Biochemist: The target is a cutinase from leotiomyceta, possibly one domain of it: MRTSLITLGLAAAVSAAPVALESRTTCYSGVYVIGVRGTDESAGYGSVASVVSSLLAAIPGSAGVALDYPASYLDPLYPTSVTDGINTLISLVQNYADSCSGDIVLVGFSQGGNVITDALAGGVDKPTPLTASYVDRISAITVFGDPTFTHGQSFDAGTDTSSDGIFSRGGDSLALLNTYASKIKSYCDTGDVYCASGDNSSAHGQEVPTWGSDAVSFIVSKST

The starting design is a 63-residue minibinder: QRNFTESEKRFLEFLKKALREAIEEDPETGIKREVFENKGAYELKELILSNPEFLEAVYKYKP

Computed backbone of the complex, before any changes:
Amino acid sequence: MRTSLITLGLAAAVSAAPVALESRTTCYSGVYVIGVRGTDESAGYGSVASVVSSLLAAIPGSAGVALDYPASYLDPLYPTSVTDGINTLISLVQNYADSCSGDIVLVGFSQGGNVITDALAGGVDKPTPLTASYVDRISAITVFGDPTFTHGQSFDAGTDTSSDGIFSRGGDSLALLNTYASKIKSYCDTGDVYCASGDNSSAHGQEVPTWGSDAVSFIVSKST
Amino acid sequence: QRNFTESEKRFLEFLKKALREAIEEDPETGIKREVFENKGAYELKELILSNPEFLEAVYKYKP
Repeated sequence: MRTSLITLGLAAAVSAAPVALESRTTCYSGVYVIGVRGTDESAGYGSVASVVSSLLAAIPGSAGVALDYPASYLDPLYPTSVTDGINTLISLVQNYADSCSGDIVLVGFSQGGNVITDALAGGVDKPTPLTASYVDRISAITVFGDPTFTHGQSFDAGTDTSSDGIFSRGGDSLALLNTYASKIKSYCDTGDVYCASGDNSSAHGQEVPTWGSDAVSFIVSKST
Repeated sequence: QRNFTESEKRFLEFLKKALREAIEEDPETGIKREVFENKGAYELKELILSNPEFLEAVYKYKP
């Protein structure tokens, strides 16, 4: 029988910093603009590209990012696409707010407006929305042709004063959204098939061109 | 059509509305109300994706 001596050395354990070797979050001195495109628009900013571009010109030191989400109608189904968008948007807002001190701006069209307003206020079978402390990091929110539009809200804009969207917001979700009303403009024009449950198919394509400059002015007023 | 979430139910009714509008706009369409009216969300998705007439009809009203 041979007995082996094991020498135990004491080593001071220094805990490695949990800092990942991931991409560093870049912080901007202006606003961080998150653009959310509409259904079946190509990857990128879609219809809100002009608003994002105008904001970057109007607020020095700003940057834009386009939300990476399906923006799909049938595959995946629209409600599934919206849920994926909400989760991605919440993560992006939280990660930027946790790493940086500058303001966040949200700009969305159509399904992108649905994603944004559900991320703020929840919805039927939707993820838990952003906490108020994270919404405090968002200086302004503008949405165009949002299918969740509900008439009679102080944050409503555009020409529709009497009709609700095809997925209109109500109940506790609408009440929660109204707690952020001073940060929001929701543009919906009379006859829009989606935000106004109308029958004017061309209205949906005109809300961003018509109201984009008003949205930029609103965002600048909230962000400086 | 059992155990649908309310969100799926709302979207399902929107798709069916689009198909009904297609019938109203073109009485000669091959789209028949009885084919889709009682479909659940999964069955309706498969019906639409497999039939060009249905696909064209719902895409006219896509949000």

Where do they meet?

Structural biologist: Mostly on target loops, including Y73 to L77, V124 to K126, I166 to S168 and Y194, plus the helical stretch Y78 to T80. All three binder helices and the tail make contact. The structures are computed, so every effect on binding is a prediction, not a measurement.

Biochemist: Should the first substitution, L55M, be avoided?

Structural biologist: Not necessarily; it's predicted to be neutral. In binder helix 3, leucine only grazes target L74, while the longer methionine rests against it. That brings no clear benefit, so the starting design stays.

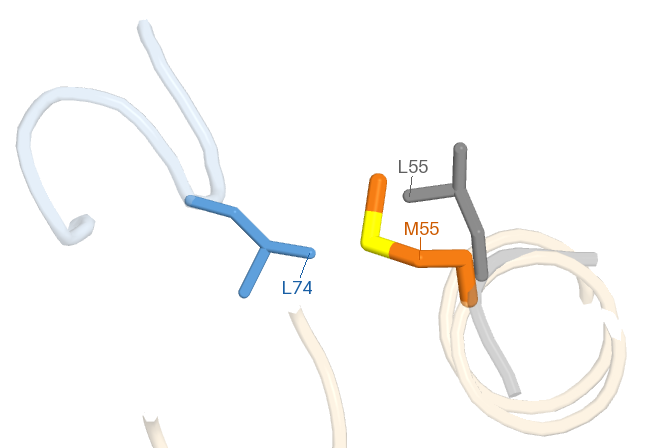
L55M beside target L74, with the old side chain gray, the new one orange and the target residue blue. The close-ups each come from a single predicted structure, whose polar contacts are dashed; the text goes by what most predictions agree on, which may be fewer bonds.

Biochemist: Does the variant with E6I, F11L and K62G bind more tightly than the start?

Structural biologist: No, far less tightly in the prediction. Originally, binder E6 meets target V124 and D125, F11 lies against target Y73, L74 and L77 to P79, and tail residue K62 reaches target D40, Y73 and Y194. The variant cannot be placed reliably, and no single substitution can be blamed.

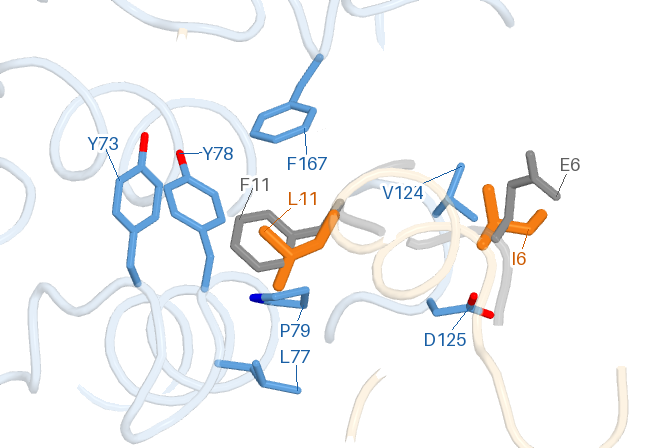
F11L and E6I, with target Y73, L77, Y78, P79, V124 and D125.

Biochemist: Is it true that F14L, L15A and K45R would leave binding unaffected?

Structural biologist: No, predicted binding would drop. In binder helix 1, F14 and L15 cover hydrophobic target residues around Y73, while K45 in helix 2 forms a salt bridge with target D75. Smaller side chains may cover that patch less well, but the new arrangement is uncertain.

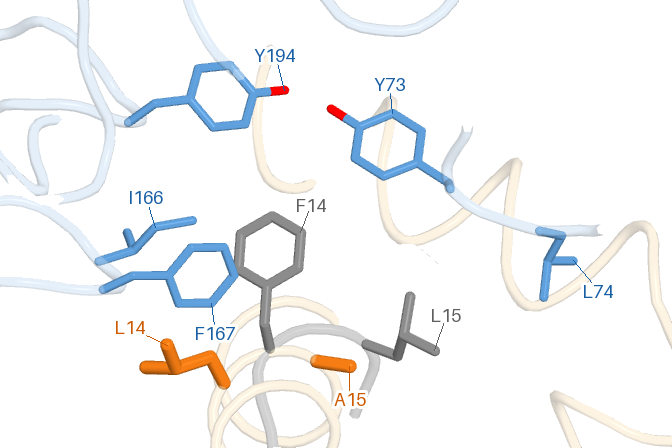
F14L and L15A, with target Y73, L74, I166, F167 and Y194.

Biochemist: If F11I were adopted, would it be worth keeping?

Structural biologist: Not especially; modelled binding barely changes. Isoleucine keeps target L77, Y78 and P79 but loses Y73 and L74, the latter now touched by binder K45. A branched hydrophobic side chain apparently suffices here, though F11 stays.

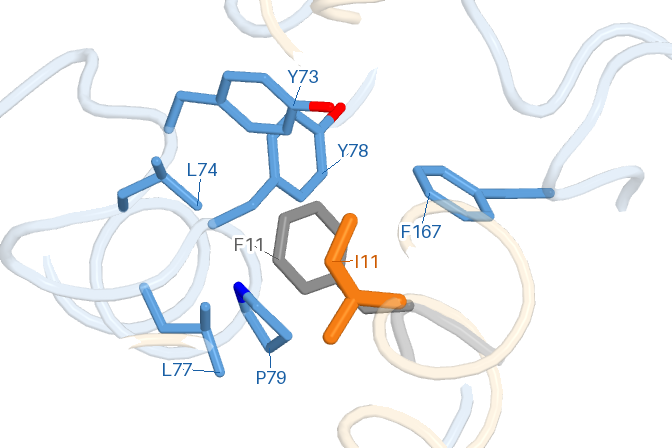
F11I, with target Y73, L74, L77, Y78 and P79.

Biochemist: Does the variant with K45W, I48M and L49M hold on more tightly?

Structural biologist: Seemingly not; its predicted grip loosens. These helix 2 positions face target L74, D75 and L77. Tryptophan cannot form lysine's salt bridge, which may contribute, but there is no dependable model of the new contacts.

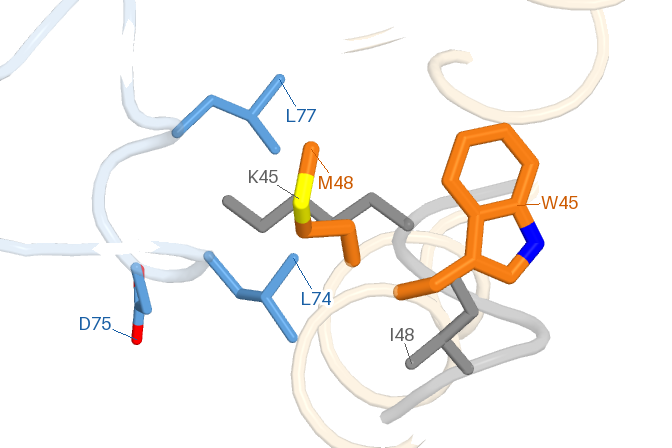
I48M and K45W, laid onto the earlier design's pose, with target L74, D75 and L77.

Biochemist: Should S7P be avoided?

Structural biologist: No, it greatly boosts predicted binding. Serine makes a backbone hydrogen bond to target D125, whereas proline sits against target K126. Near the start of helix 1, proline's rigid ring may steady the backbone while offering a packing surface. This becomes the best design so far.

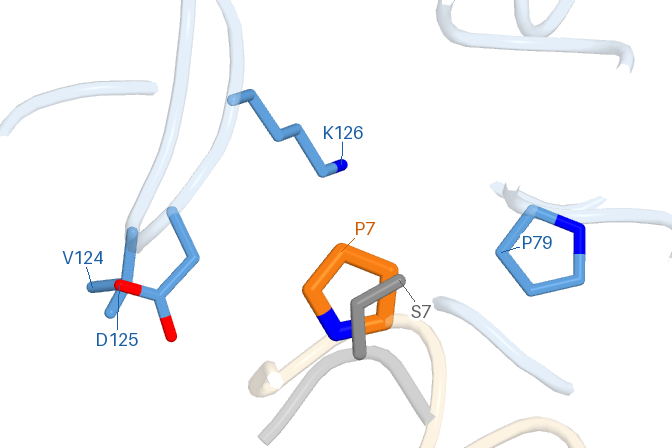
S7P, with target P79, V124, D125 and K126.

Biochemist: With F4Y, K45Q and Y59M added, does it bind more tightly?

Structural biologist: Yes, more tightly by prediction, and all three carry forward. Binder position 45 trades its salt bridge with target D75 for a hydrogen bond to the L74 backbone, a good match for glutamine's amide. Binder M59 keeps target Y73 but loses L74, and loop position 4 has no lasting contact either way. This trial cannot divide the credit.

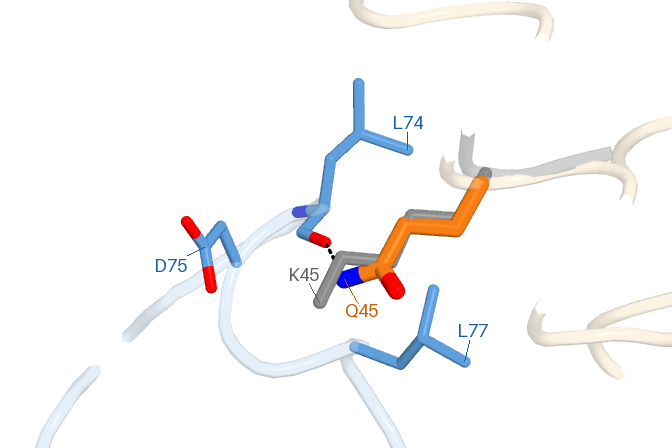
K45Q, with target L74, D75 and L77.

Biochemist: Would going back with P7S leave binding unaffected?

Structural biologist: No, computed binding would drop sharply. Proline's packing on target K126 gives way to glancing contacts, and binder E8 loses target P79. That supports the idea that proline helps seat this end of the helix.

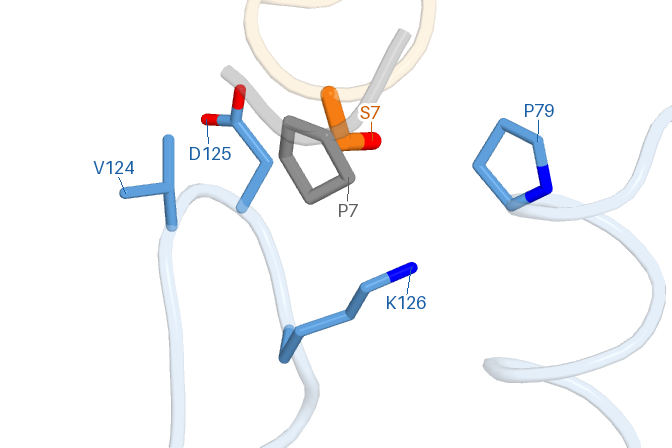
P7S, with target P79, V124, D125 and K126.

Biochemist: Would R10K, F11Q and L49M be worth keeping together?

Structural biologist: No, predicted binding declines steeply. Binder R10 hydrogen bonds to the target backbone at F167 and S168, F11 covers the patch around target Y78, and L49 touches target L74. Polar glutamine probably suits that hydrophobic patch poorly, but the variant has no trustworthy pose to confirm it.

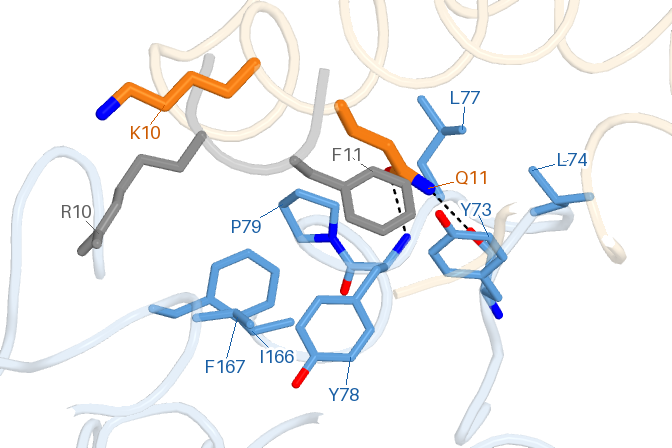
F11Q and R10K, with target Y73, L77, Y78, P79 and F167.

Biochemist: Does the variant with R10V, F14L and L49A hold on more tightly?

Structural biologist: Seemingly not; its modelled grip stays similar, and it isn't kept. Binder V10 and L14 both touch target F167, but arginine's hydrogen bonds go, as does phenylalanine's packing on target Y73 and I166. Binder A49 loses target L74. New contacts elsewhere, including binder Y61 against target V193, may compensate.

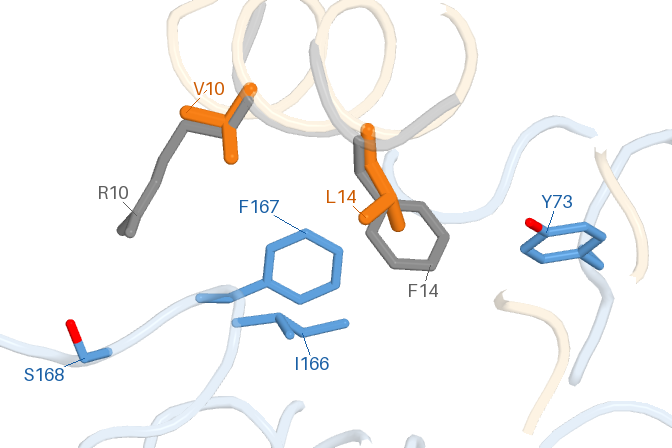
F14L and R10V, with target Y73, I166, F167 and S168.

Biochemist: Should F14V be avoided?

Structural biologist: No, it boosts predicted binding and joins the best design so far. Valine keeps target F167 while giving up Y73 and I166. Binder R10 gains a hydrogen bond to the target's I166 backbone, binder Y42 gains one to target T80, and helix 3 loses contacts with target Y73 but gains L74. The smaller side chain may let the binder settle differently.

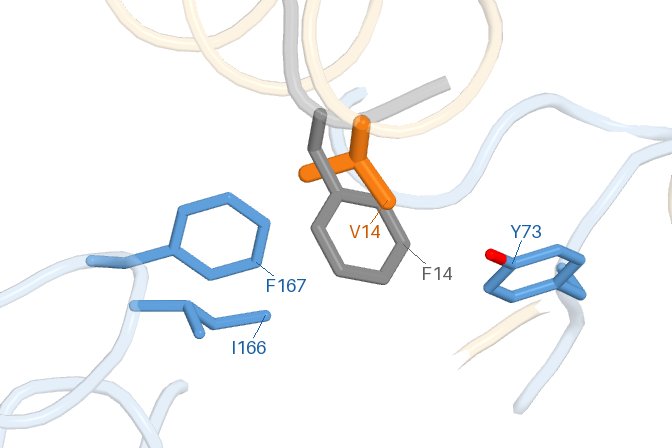
F14V, with target Y73, I166 and F167.

Biochemist: Does the V14A variant bind more tightly than that?

Structural biologist: No, it's expected to bind far less tightly. Alanine still touches target F167, but binder Y42 loses target T80, binder L49 loses target D75, and helix 3 regains its contacts with target Y73. A lone methyl group may be too small to support the arrangement valine allows.

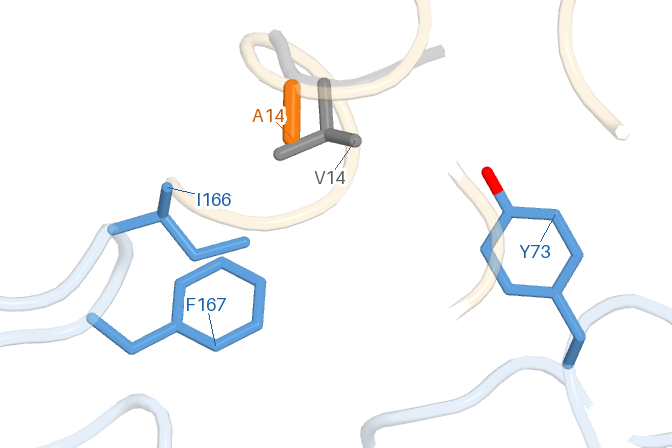
V14A, with target Y73, I166 and F167.

Biochemist: Is it true that V14F, N38G and L49F would leave binding unaffected?

Structural biologist: No, modelled binding would drop. Binder F14 regains target Y73 and I166, while binder R10 loses its bond to I166. Binder F49 adds target L74, and loop position 38 stays out of steady contact. The result fits the preference for valine at 14, though the other substitutions may contribute.

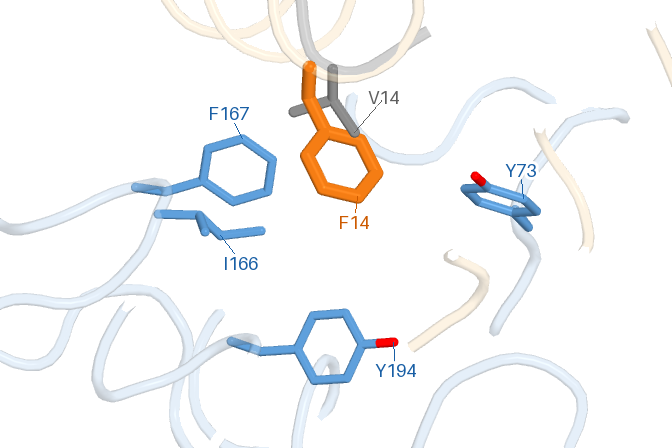
V14F, with target Y73, I166, F167 and Y194.

Biochemist: If L49P were adopted, would it be worth keeping?

Structural biologist: No, predicted binding declines greatly. Leucine's contact with target D75 disappears, and a new salt bridge from binder K62 to target D40 doesn't rescue the design. Proline lacks a backbone amide hydrogen and probably disturbs helix 2 here.

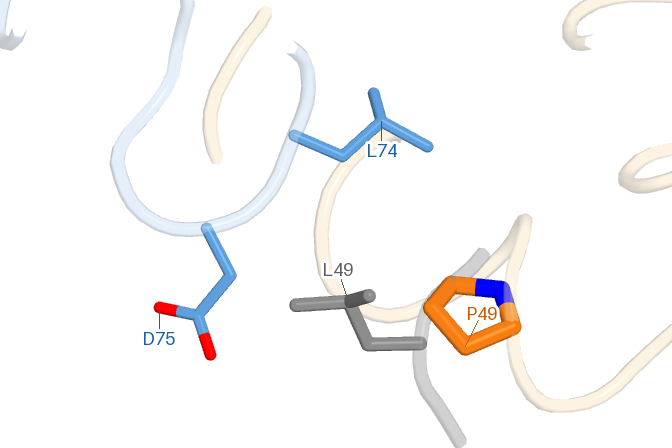
L49P, with target L74 and D75.

Biochemist: Does the variant with T5K, P7Q and F11Y hold on more tightly?

Structural biologist: Seemingly not; its computed grip loosens considerably. Binder loop position 5 loses target D125, and Q7 only brushes target K126. Binder Y11 keeps phenylalanine's contacts, adding target F167 and a hydrogen bond to the Y73 backbone. Given P7S, losing proline is a plausible cause, though it isn't isolated here.

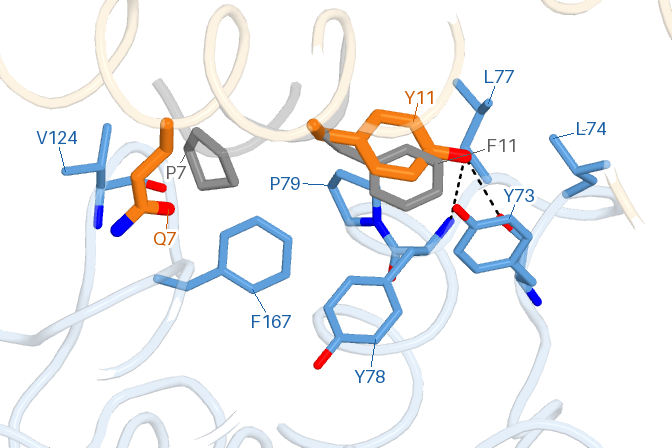
F11Y and P7Q, with target Y73, L77, Y78, P79, V124 and F167.

Biochemist: Should the combination of P7K, F11Y and P63W be avoided?

Structural biologist: Yes, predicted binding drops a long way. It replaces the proline beside target K126, the phenylalanine on the hydrophobic patch and the terminal proline against target Y194. Losing P7 is again suspect, but where this variant sits is unclear.

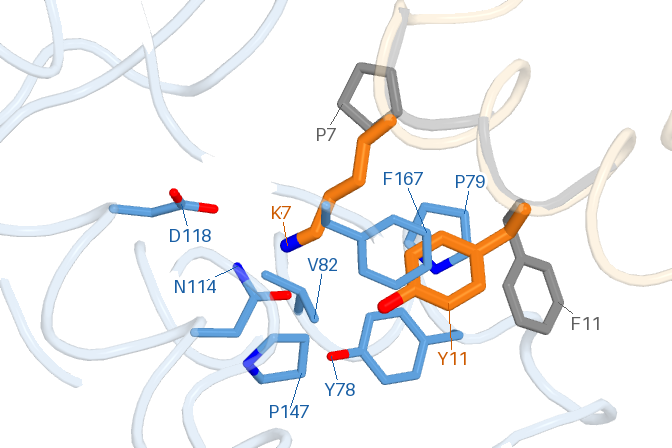
F11Y and P7K, laid onto the earlier design's pose, with target Y78, P79, V82 and F167.

Biochemist: Does the L15V variant bind more tightly than the best design so far?

Structural biologist: No, less tightly in the model. Leucine reaches from helix 1 to target Y73 and L74, whereas valine merely skims Y73. It seems too short for that gap, even though binder F11 picks up target F167.

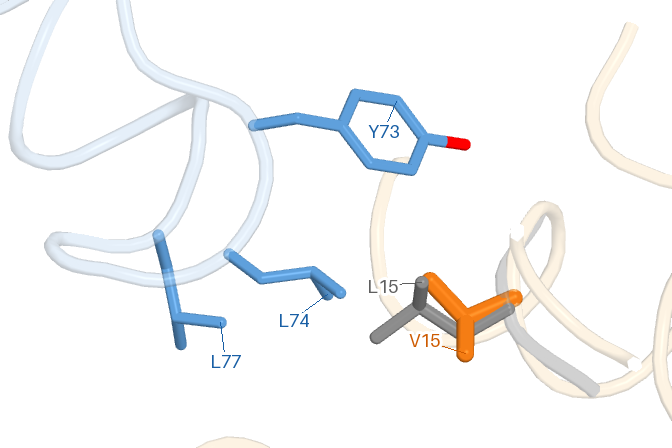
L15V, with target Y73, L74 and L77.

Biochemist: Would Q45A leave binding unaffected?

Structural biologist: No, predicted binding would fall sharply. Alanine cannot make glutamine's hydrogen bond to the target's L74 backbone and hardly reaches L77. Binder R10 and Y42 also lose their bonds to target I166 and T80, suggesting that glutamine helps position the wider interface.

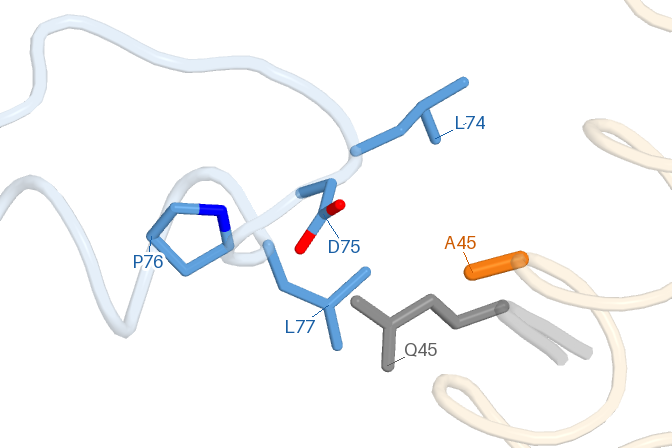
Q45A, with target L74, D75, P76 and L77.

Biochemist: Which design ranks best overall?

Structural biologist: The one carrying F4Y, S7P, F14V, K45Q and Y59M: QRNYTEPEKRFLEVLKKALREAIEEDPETGIKREVFENKGAYELQELILSNPEFLEAVMKYKP

It is predicted to bind far better than the start, with a confidently modelled interface.

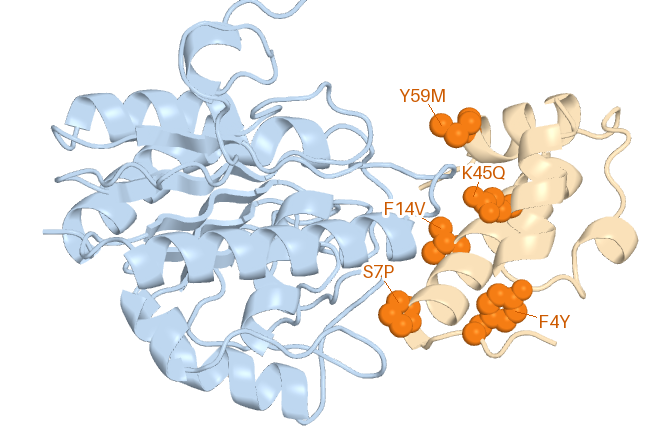
The whole final complex, with the target pale blue, the binder pale orange and side chains that differ from the start as orange spheres.

Biochemist: What does this target want from a binder?

Structural biologist: In binder helix 1, the predictions favor proline at 7 against target K126, and phenylalanine or isoleucine at 11 over target L77 to P79. At 14, beside target F167, they prefer valine to both phenylalanine and alanine, and at 15 they prefer leucine's reach to target Y73 and L74. In helix 2, they favor glutamine at 45, bonded to the target's L74 backbone. Binder R10, Y42 and P63 add hydrogen bonds, although none is tested alone.

The predictions argue against replacing P7, shortening V14, L15 or Q45, or putting proline at 49. Side-chain size appears to matter position by position, and extra contacts at one residue do not guarantee better predicted binding.